Biochemist: The target is the transport-associated OB type 1 domain-containing protein from Campylobacter ureolyticus.

Its sequence is: MNKIKAKVTNIKECGDLSHLFLDSCIGNLSLVMLSADFDIGDEIEIGFKESVVAVLVGKCDTLSYSNQIKVIINLVEMGEILTKICGIYKSSNVEIISLITTNSAKRLNLKSGDEATFLIKATDMFVV

The starting minibinder is: QSRIEKLKQLIRREQEKNKGASFGVQIIFEFLLKQADSLLLIDDPEKRDANAQKLYEKLQKFIQ

Here is the predicted structure of the unmutated complex.
């Protein structure tokens, strides 16, 4: 599981859903959860599965992913079906792990040293 | 572990009772299940149990 420390900067609520906006060492992030009991300024830890981290090579500004994290690929560990991608967020040196199919990793021609963007939906992040 | 599985079973039972409910209600049950699954990723058993209790309380409040 990827874990990132963050500070709550805003909260939007509708019914039982809360949309948290966060500041972190990997940039601005957001997540959706049930009925948040946090205040602006609270420091929390957030988590997300490696398997929900998508990988973009190149640039695209027409994506519905709320969390878009620019990384330098550090390691590509290919299995027969699944490939583990280690990305480093440059300014904080934080490691983020993506798990994608090996077919996708080959199609994207992912290699150590490449620039990529890791994509995570706000609905796929949670508070630890 | 069995606490989280019991919680998921309870959520699924309440979801079935509310199968004909509005889209908004159905979304809350899907979120409850998603959050219950995320608890399995928490390594600290005390933190995991505390978060499971919070999720159970959110469920009870929602169905009342």
């Amino acid at each position: 599981m990827n874990k990132i420390k963050a500070k709550v900067t805003n909260i939007k609520e509708c019914g039982d859903l809360s949309h948290l906006f966060l500041d972190s060492c990997i940039g601005n992030l957001s997540l959706v959860m049930l009925s948040a009991d946090f205040d602006i300024g609270d420091e929390i830890e957030i988590g997300f599965k490696e398997s929900v981290v998508a990988v973009l090579v190149g640039k695209c500004d027409t994506l519905s992913y709320s969390n878009q994290i620019k990384v330098i690929i550090n390691l590509v560990e290919m299995g027969e079906i699944l490939t583990k991608i280690c990305g480093i967020y440059k300014s904080s040196n934080v490691e983020i792990i993506s798990l994608i199919t090996t077919n996708s990793a080959k199609r994207l021609n992912l290699k150590s040293g490449d620039e990529a963007t890791f994509l995570i939906k706000a609905t796929d992040m949670f508070v630890v | 572990q069995s606490r989280i599985e019991k919680l998921k079973q309870l959520i699924r039972r309440e979801q079935e009772k509310n199968k004909g409910a509005s889209f908004g209600v159905q979304i809350i049950f899907e979120f409850l299940l998603k959050q219950a699954d995320s608890l399995l990723l928490i390594d600290d058993p005390e933190k995991r149990d505390a978060n499971a209790q919070k999720l159970y309380e959110k469920l009870q409040k929602f169905i009342q």

Structural biologist: Every structure and outcome here comes from comparing computed models of the complex, not from measurement.

Biochemist: The first candidate carries S38N, in the binder's second helix. How does it fare?

Structural biologist: The modelled interface improves. Serine and asparagine both rest against the target's F126, so that contact alone doesn't explain the gain. Elsewhere, binder F31 picks up target M33 and binder F62 reaches target D16, while binder Q35 leaves target L34. S38N enters the baseline, the best design so far.

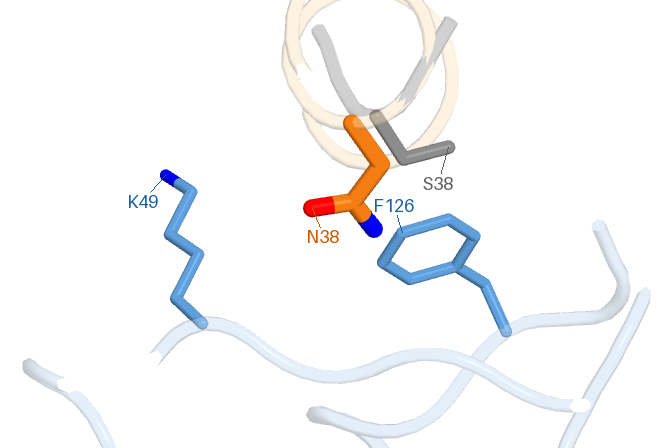
S38N beside target K49 and F126, with the old side chain gray, the new one orange and target residues blue. Throughout, dashed lines are the polar contacts of just the one model drawn; the description keeps to bonds found in a majority of the models.

Biochemist: What about K34T and N38D together, on the same helix?

Structural biologist: That candidate ranks worse, and the baseline stays. Binder K34 hydrogen-bonds to the backbone of target T123 and forms a salt bridge with target D124, whereas the shorter threonine makes no lasting contact. Aspartate at 38 still meets target F126. Losing the lysine's interactions is a plausible cause, but the two substitutions can't be separated.

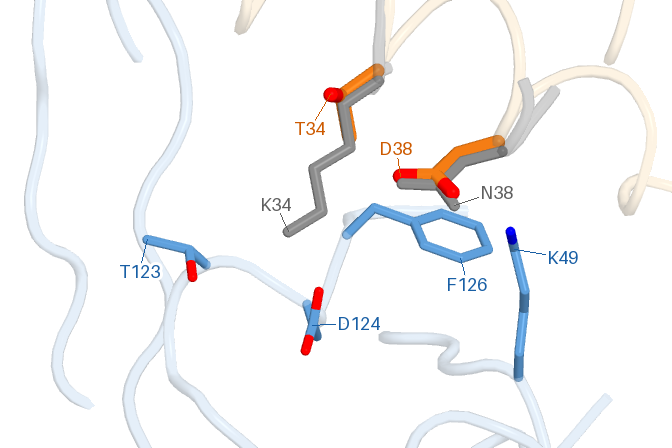
K34T and N38D with target K49, T123, D124 and F126.

Biochemist: And Q35E, also in the second helix?

Structural biologist: It is strongly favored by the calculation. The glutamine only grazes target V32 and F126, while glutamate lies against target L34 and hydrogen-bonds to its backbone. A carboxylate is a good acceptor for a backbone NH, which probably helps anchor the helix. Binder K54 also gains a salt bridge to target D37, although packing is lost between binder F31, K34 and F62 and target M33, D124 and D16, respectively. The baseline now carries S38N and Q35E.

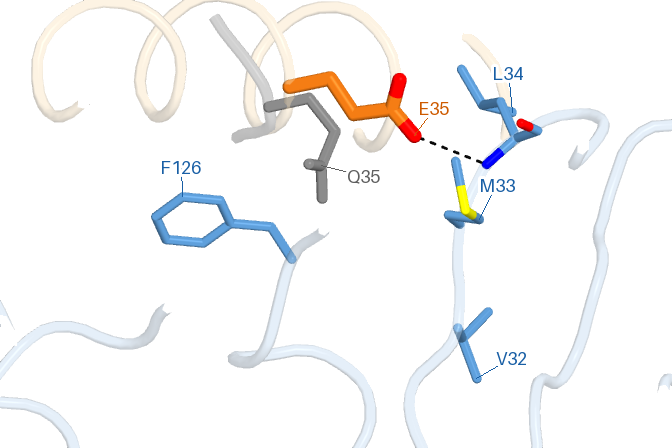
Q35E among target V32, M33, L34 and F126.

Biochemist: In the third helix, what do K47M and F62R do?

Structural biologist: The modelled interface deteriorates sharply, so neither is kept. Methionine at 47 touches target V128 as the lysine does. At 62, arginine turns a faint contact with target D16 into a salt bridge, while the bridge from binder K54 to target D37 disappears. These contacts don't readily explain so large a drop.

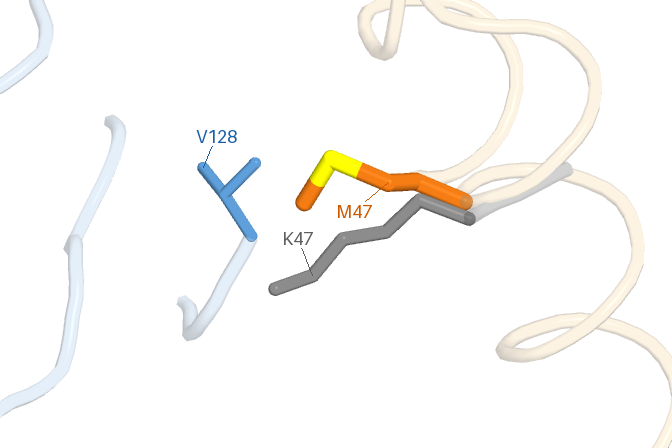
K47M next to target V128.

Biochemist: How does F31M, back in the second helix, compare?

Structural biologist: It is predicted to be neutral. Phenylalanine covers target L17, V32, L34 and T123. Methionine keeps V32 and L34 and trades the other two for target M33. This largely nonpolar patch seems to accept either an aromatic ring or a flexible hydrophobic chain. The baseline retains F31.

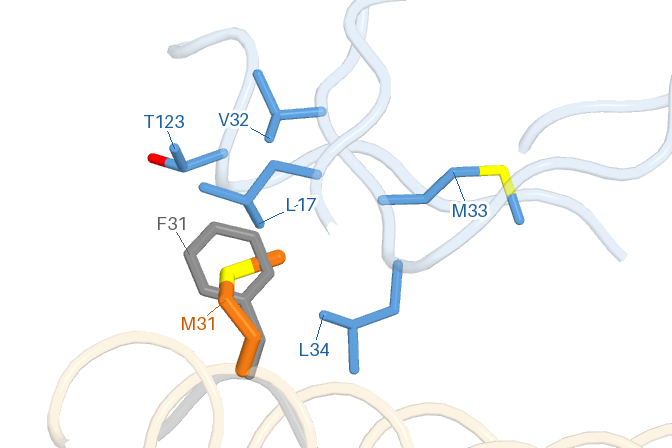
F31M with target L17, V32, M33, L34 and T123.

Biochemist: What happens with I42K, in the loop after that helix?

Structural biologist: It ranks far worse and is dropped. Lysine still reaches target V128, as isoleucine does, but binder K47 loses its own contact with that valine, and binder K54 parts from target D37. Putting a charge in place of a branched hydrophobic residue may unsettle the loop and the following helix.

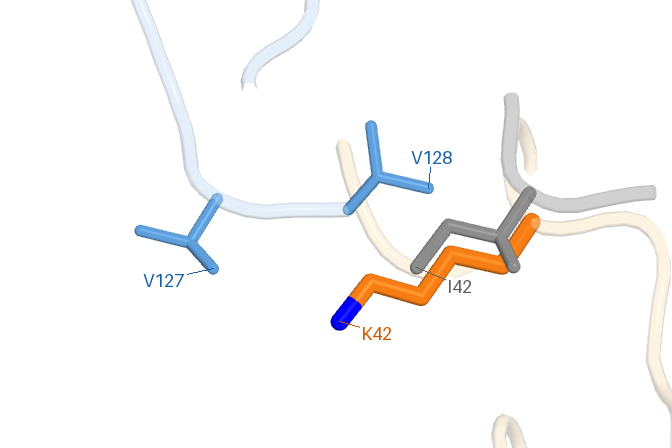
I42K near target V127 and V128.

Biochemist: Suppose the substitution is E35L?

Structural biologist: That is predicted to be strongly deleterious, so E35 stays. Leucine's side chain cannot hydrogen-bond to the backbone of target L34, and it finds no stable contact of its own. Binder F31 also shifts from target L34 to M33, and binder K54 loses its salt bridge. Renewed packing of binder K34 and F62 against target D124 and D16 doesn't compensate. I infer that the polar link matters more here than hydrophobicity.

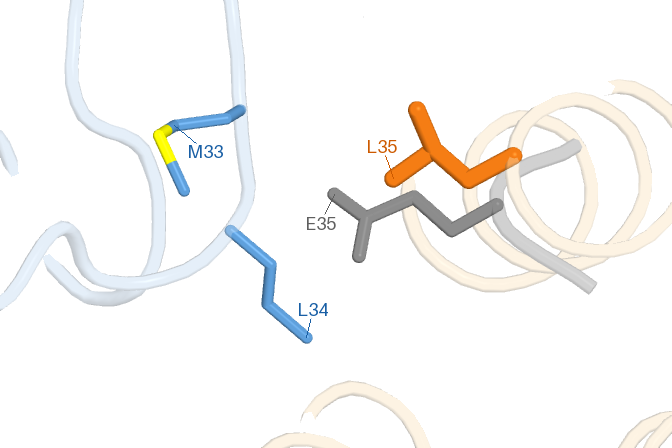
E35L beside target M33 and L34.

Biochemist: What is the verdict on K34L with N38M?

Structural biologist: The calculation heavily disfavors the pair, and the baseline is unchanged. Leucine at 34 merely brushes target T123, where lysine bonds to the backbone. Methionine at 38 keeps target F126 and adds target D124, while binder K54 again loses its bridge. Both this candidate and the one with K34T lose the backbone bond, which suggests it matters, but both also alter position 38.

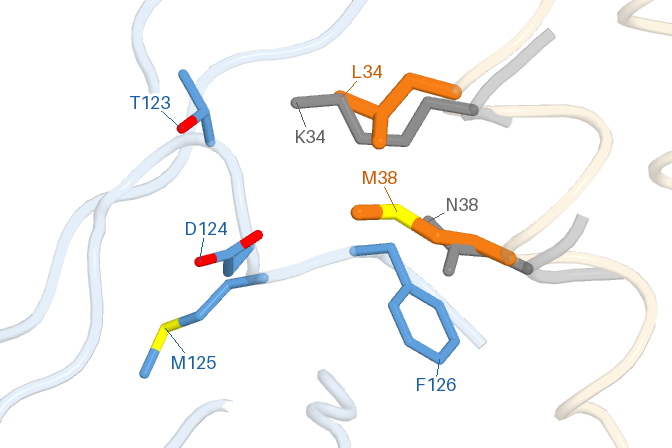
K34L and N38M with target T123, D124, M125 and F126.

Biochemist: And D43E, in the binder's loop?

Structural biologist: It ranks about the same and isn't carried forward. Either acid makes only glancing contact with target K3, so the extra methylene seems to have little to act on. The bridge between binder K54 and target D37 vanishes here too, a reason not to blame the earlier drops on that loss alone.

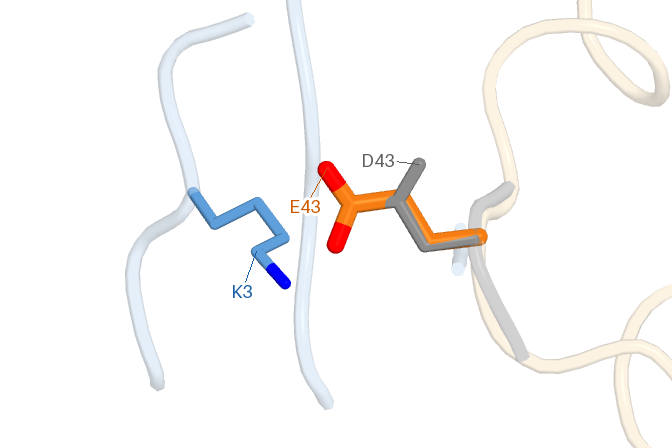
D43E near target K3.

Biochemist: How do K54H and L55M, neighbors in the third helix, come out?

Structural biologist: They rank much worse, and both are left behind. Histidine gives up the lysine's salt bridge with target D37, and methionine loses the leucine's marginal contact with target L34. Neither engages the target consistently. Since the bridge can go without penalty, the cause may lie in how the binder's own helices pack, but the contacts don't settle it.

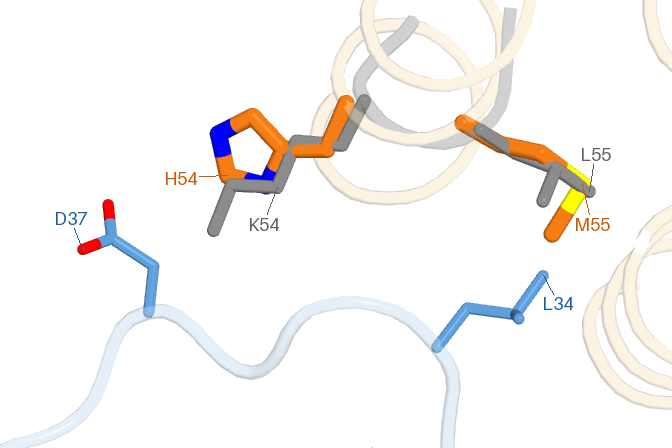
K54H and L55M with target L34 and D37.

Biochemist: What about E35I combined with F62N?

Structural biologist: The modelled interface deteriorates greatly, so the baseline holds. The binder can't be placed reliably on the target, and there are no new contacts to interpret. Isoleucine cannot reproduce glutamate's bond to the backbone of target L34, which fits the E35L result. Still, replacing binder F62, which lightly touches target D16 in the baseline, may contribute.

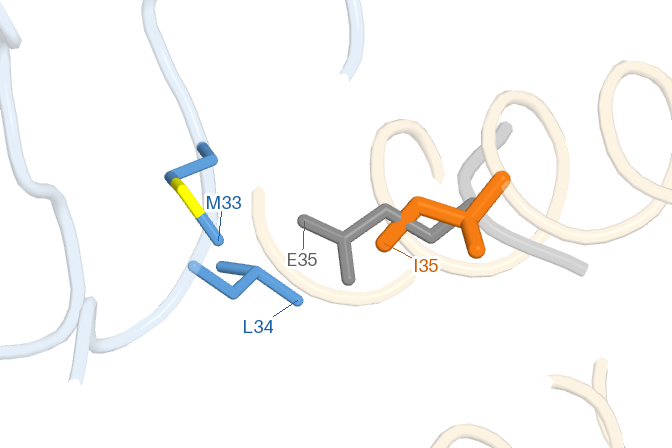
E35I with target M33 and L34.

Biochemist: Another candidate pairs K34R with N51D, in the third helix. Where does it land?

Structural biologist: It is strongly disfavored and isn't adopted. Arginine preserves the bond to the backbone of target T123 and adds a salt bridge with target D124. Aspartate at 51 loses the asparagine's slight contact with target V127 and V128. A negative charge may be unwelcome near the end of the target chain, or arginine may fit less well than its contacts suggest. Neither substitution is isolated.

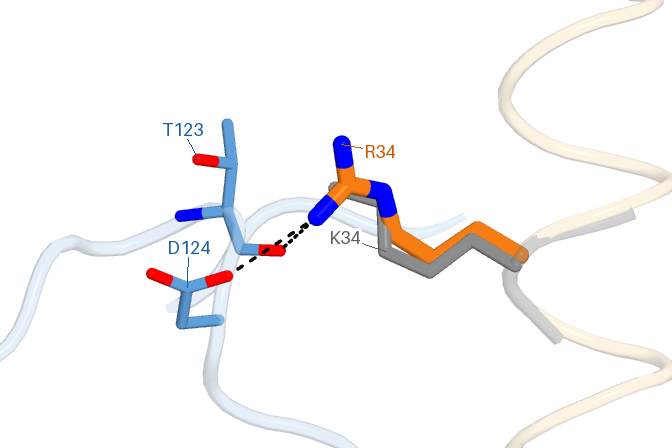
K34R beside target T123 and D124.

Biochemist: What does I63V do, near the binder's C terminus?

Structural biologist: The ranking is essentially unchanged, and I63 remains. Neither residue has a persistent contact with the target, so trimming one carbon presumably leaves the interface alone.

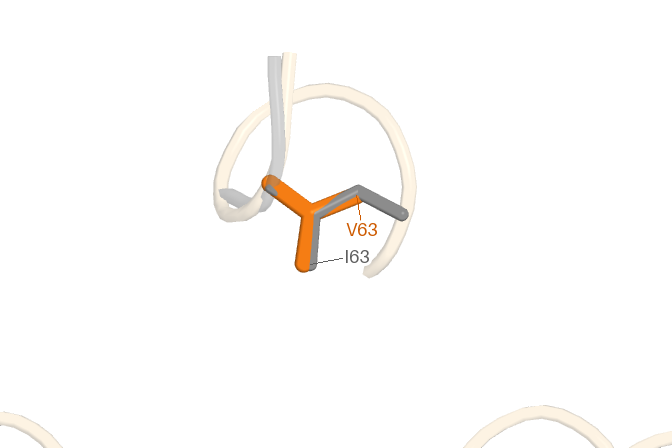
I63V, with no target residue close enough to be drawn.

Biochemist: And K47I on its own?

Structural biologist: The prediction is neutral, so the baseline keeps K47. Isoleucine sits against target V128 just as lysine does, and the loss of binder K54's bridge again carries no evident cost. Position 47 apparently doesn't need a charge. That casts some suspicion on F62R in the earlier pair with K47M, though methionine and isoleucine need not behave alike.

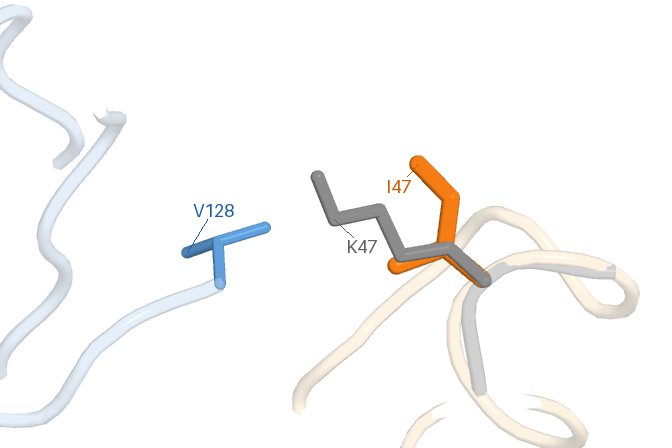
K47I next to target V128.

Biochemist: How about F23E and L32F, both in the second helix?

Structural biologist: Together they are predicted to be beneficial, and both join the baseline. Position 23 has no regular target partner before or after. At 32, phenylalanine takes over leucine's contact with target L34. Meanwhile binder I28 leaves that residue, binder F62 settles against target D16, and binder K54 loses its bridge. The larger ring may cover target L34 better, but an indirect effect of F23E can't be excluded.

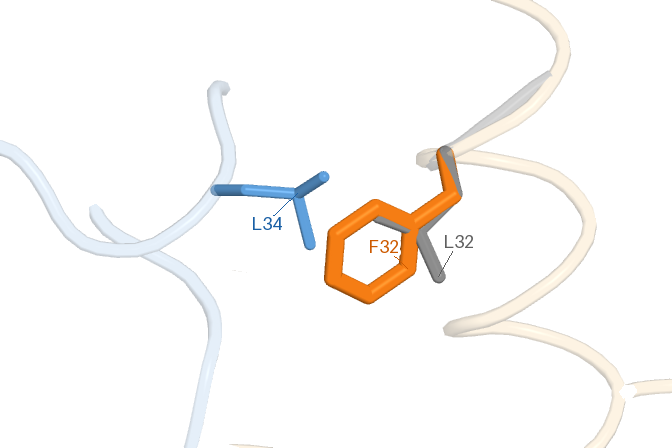
L32F beside target L34.

Biochemist: On that baseline, what is the effect of E35Y?

Structural biologist: It ranks far worse, so glutamate stays. Tyrosine lies against target M33 and F126 and hydrogen-bonds to the backbone of target V127, and binder K34 gains a salt bridge with target D124. Yet position 35 loses both its packing and its backbone bond with target L34. Contacts elsewhere apparently don't replace that particular anchor.

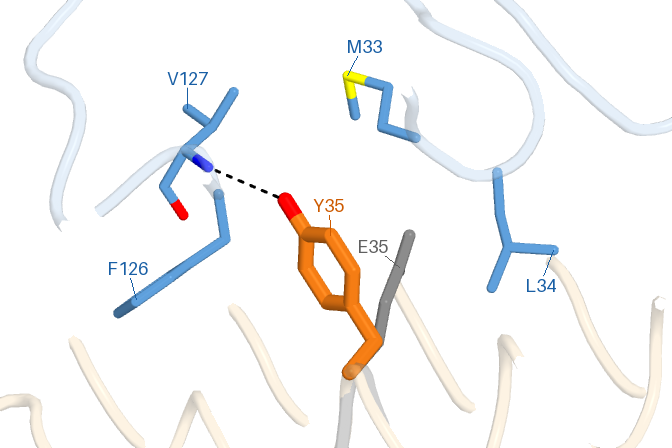
E35Y among target M33, L34, F126 and V127.

Biochemist: Which design is best overall, then?

Structural biologist: The one carrying F23E, L32F, Q35E and S38N. It ranks far better than the start, and its interface is predicted with confidence.

Its sequence is: QSRIEKLKQLIRREQEKNKGASEGVQIIFEFFLKEADNLLLIDDPEKRDANAQKLYEKLQKFIQ

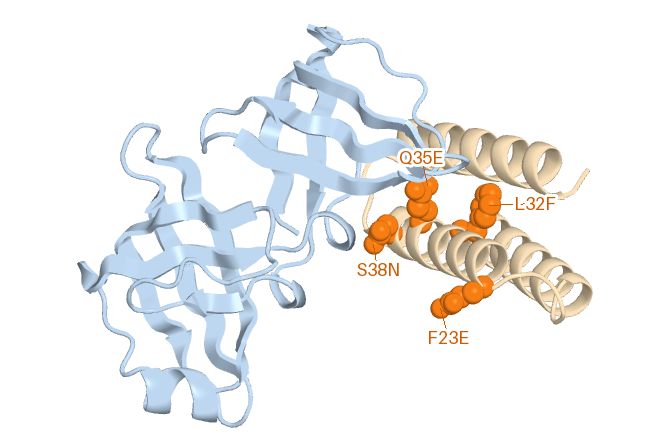
The whole final complex, with the target pale blue, the binder pale orange and the side chains that differ from the start as orange spheres.

Biochemist: So what does this target want from a binder?

Structural biologist: The predictions favor a helix that combines hydrophobic packing with hydrogen bonds to the target's backbone. The clearest preference is glutamate at binder position 35, bonded to the backbone of target L34, which binder K58 also engages. Nearby, nonpolar side chains at binder positions 28, 31 and 32 cover target L17, V32 and L34. Phenylalanine or methionine serves at 31, and phenylalanine at 32 is favored in company with F23E.

Along the same helix, the models favor lysine at 34, bonded to the backbone of target T123, though that evidence comes from paired substitutions. They prefer asparagine to serine at 38, against target F126. Binder L41 contacts target M1, K49 and F126, binder I42 meets target V128, and binder F62 rests on target D16. Binder positions 43, 47 and 63 tolerate the single substitutions seen here.

The calculations argue against leucine or tyrosine at 35, probably isoleucine too, and against lysine at 42. They also advise caution over replacing binder K34, N51, K54, L55 or F62, each changed only within disfavored pairs. Extra salt bridges are no reliable guide to a better ranking, so the predicted priority is to preserve the backbone hydrogen bonds and the nonpolar packing around them.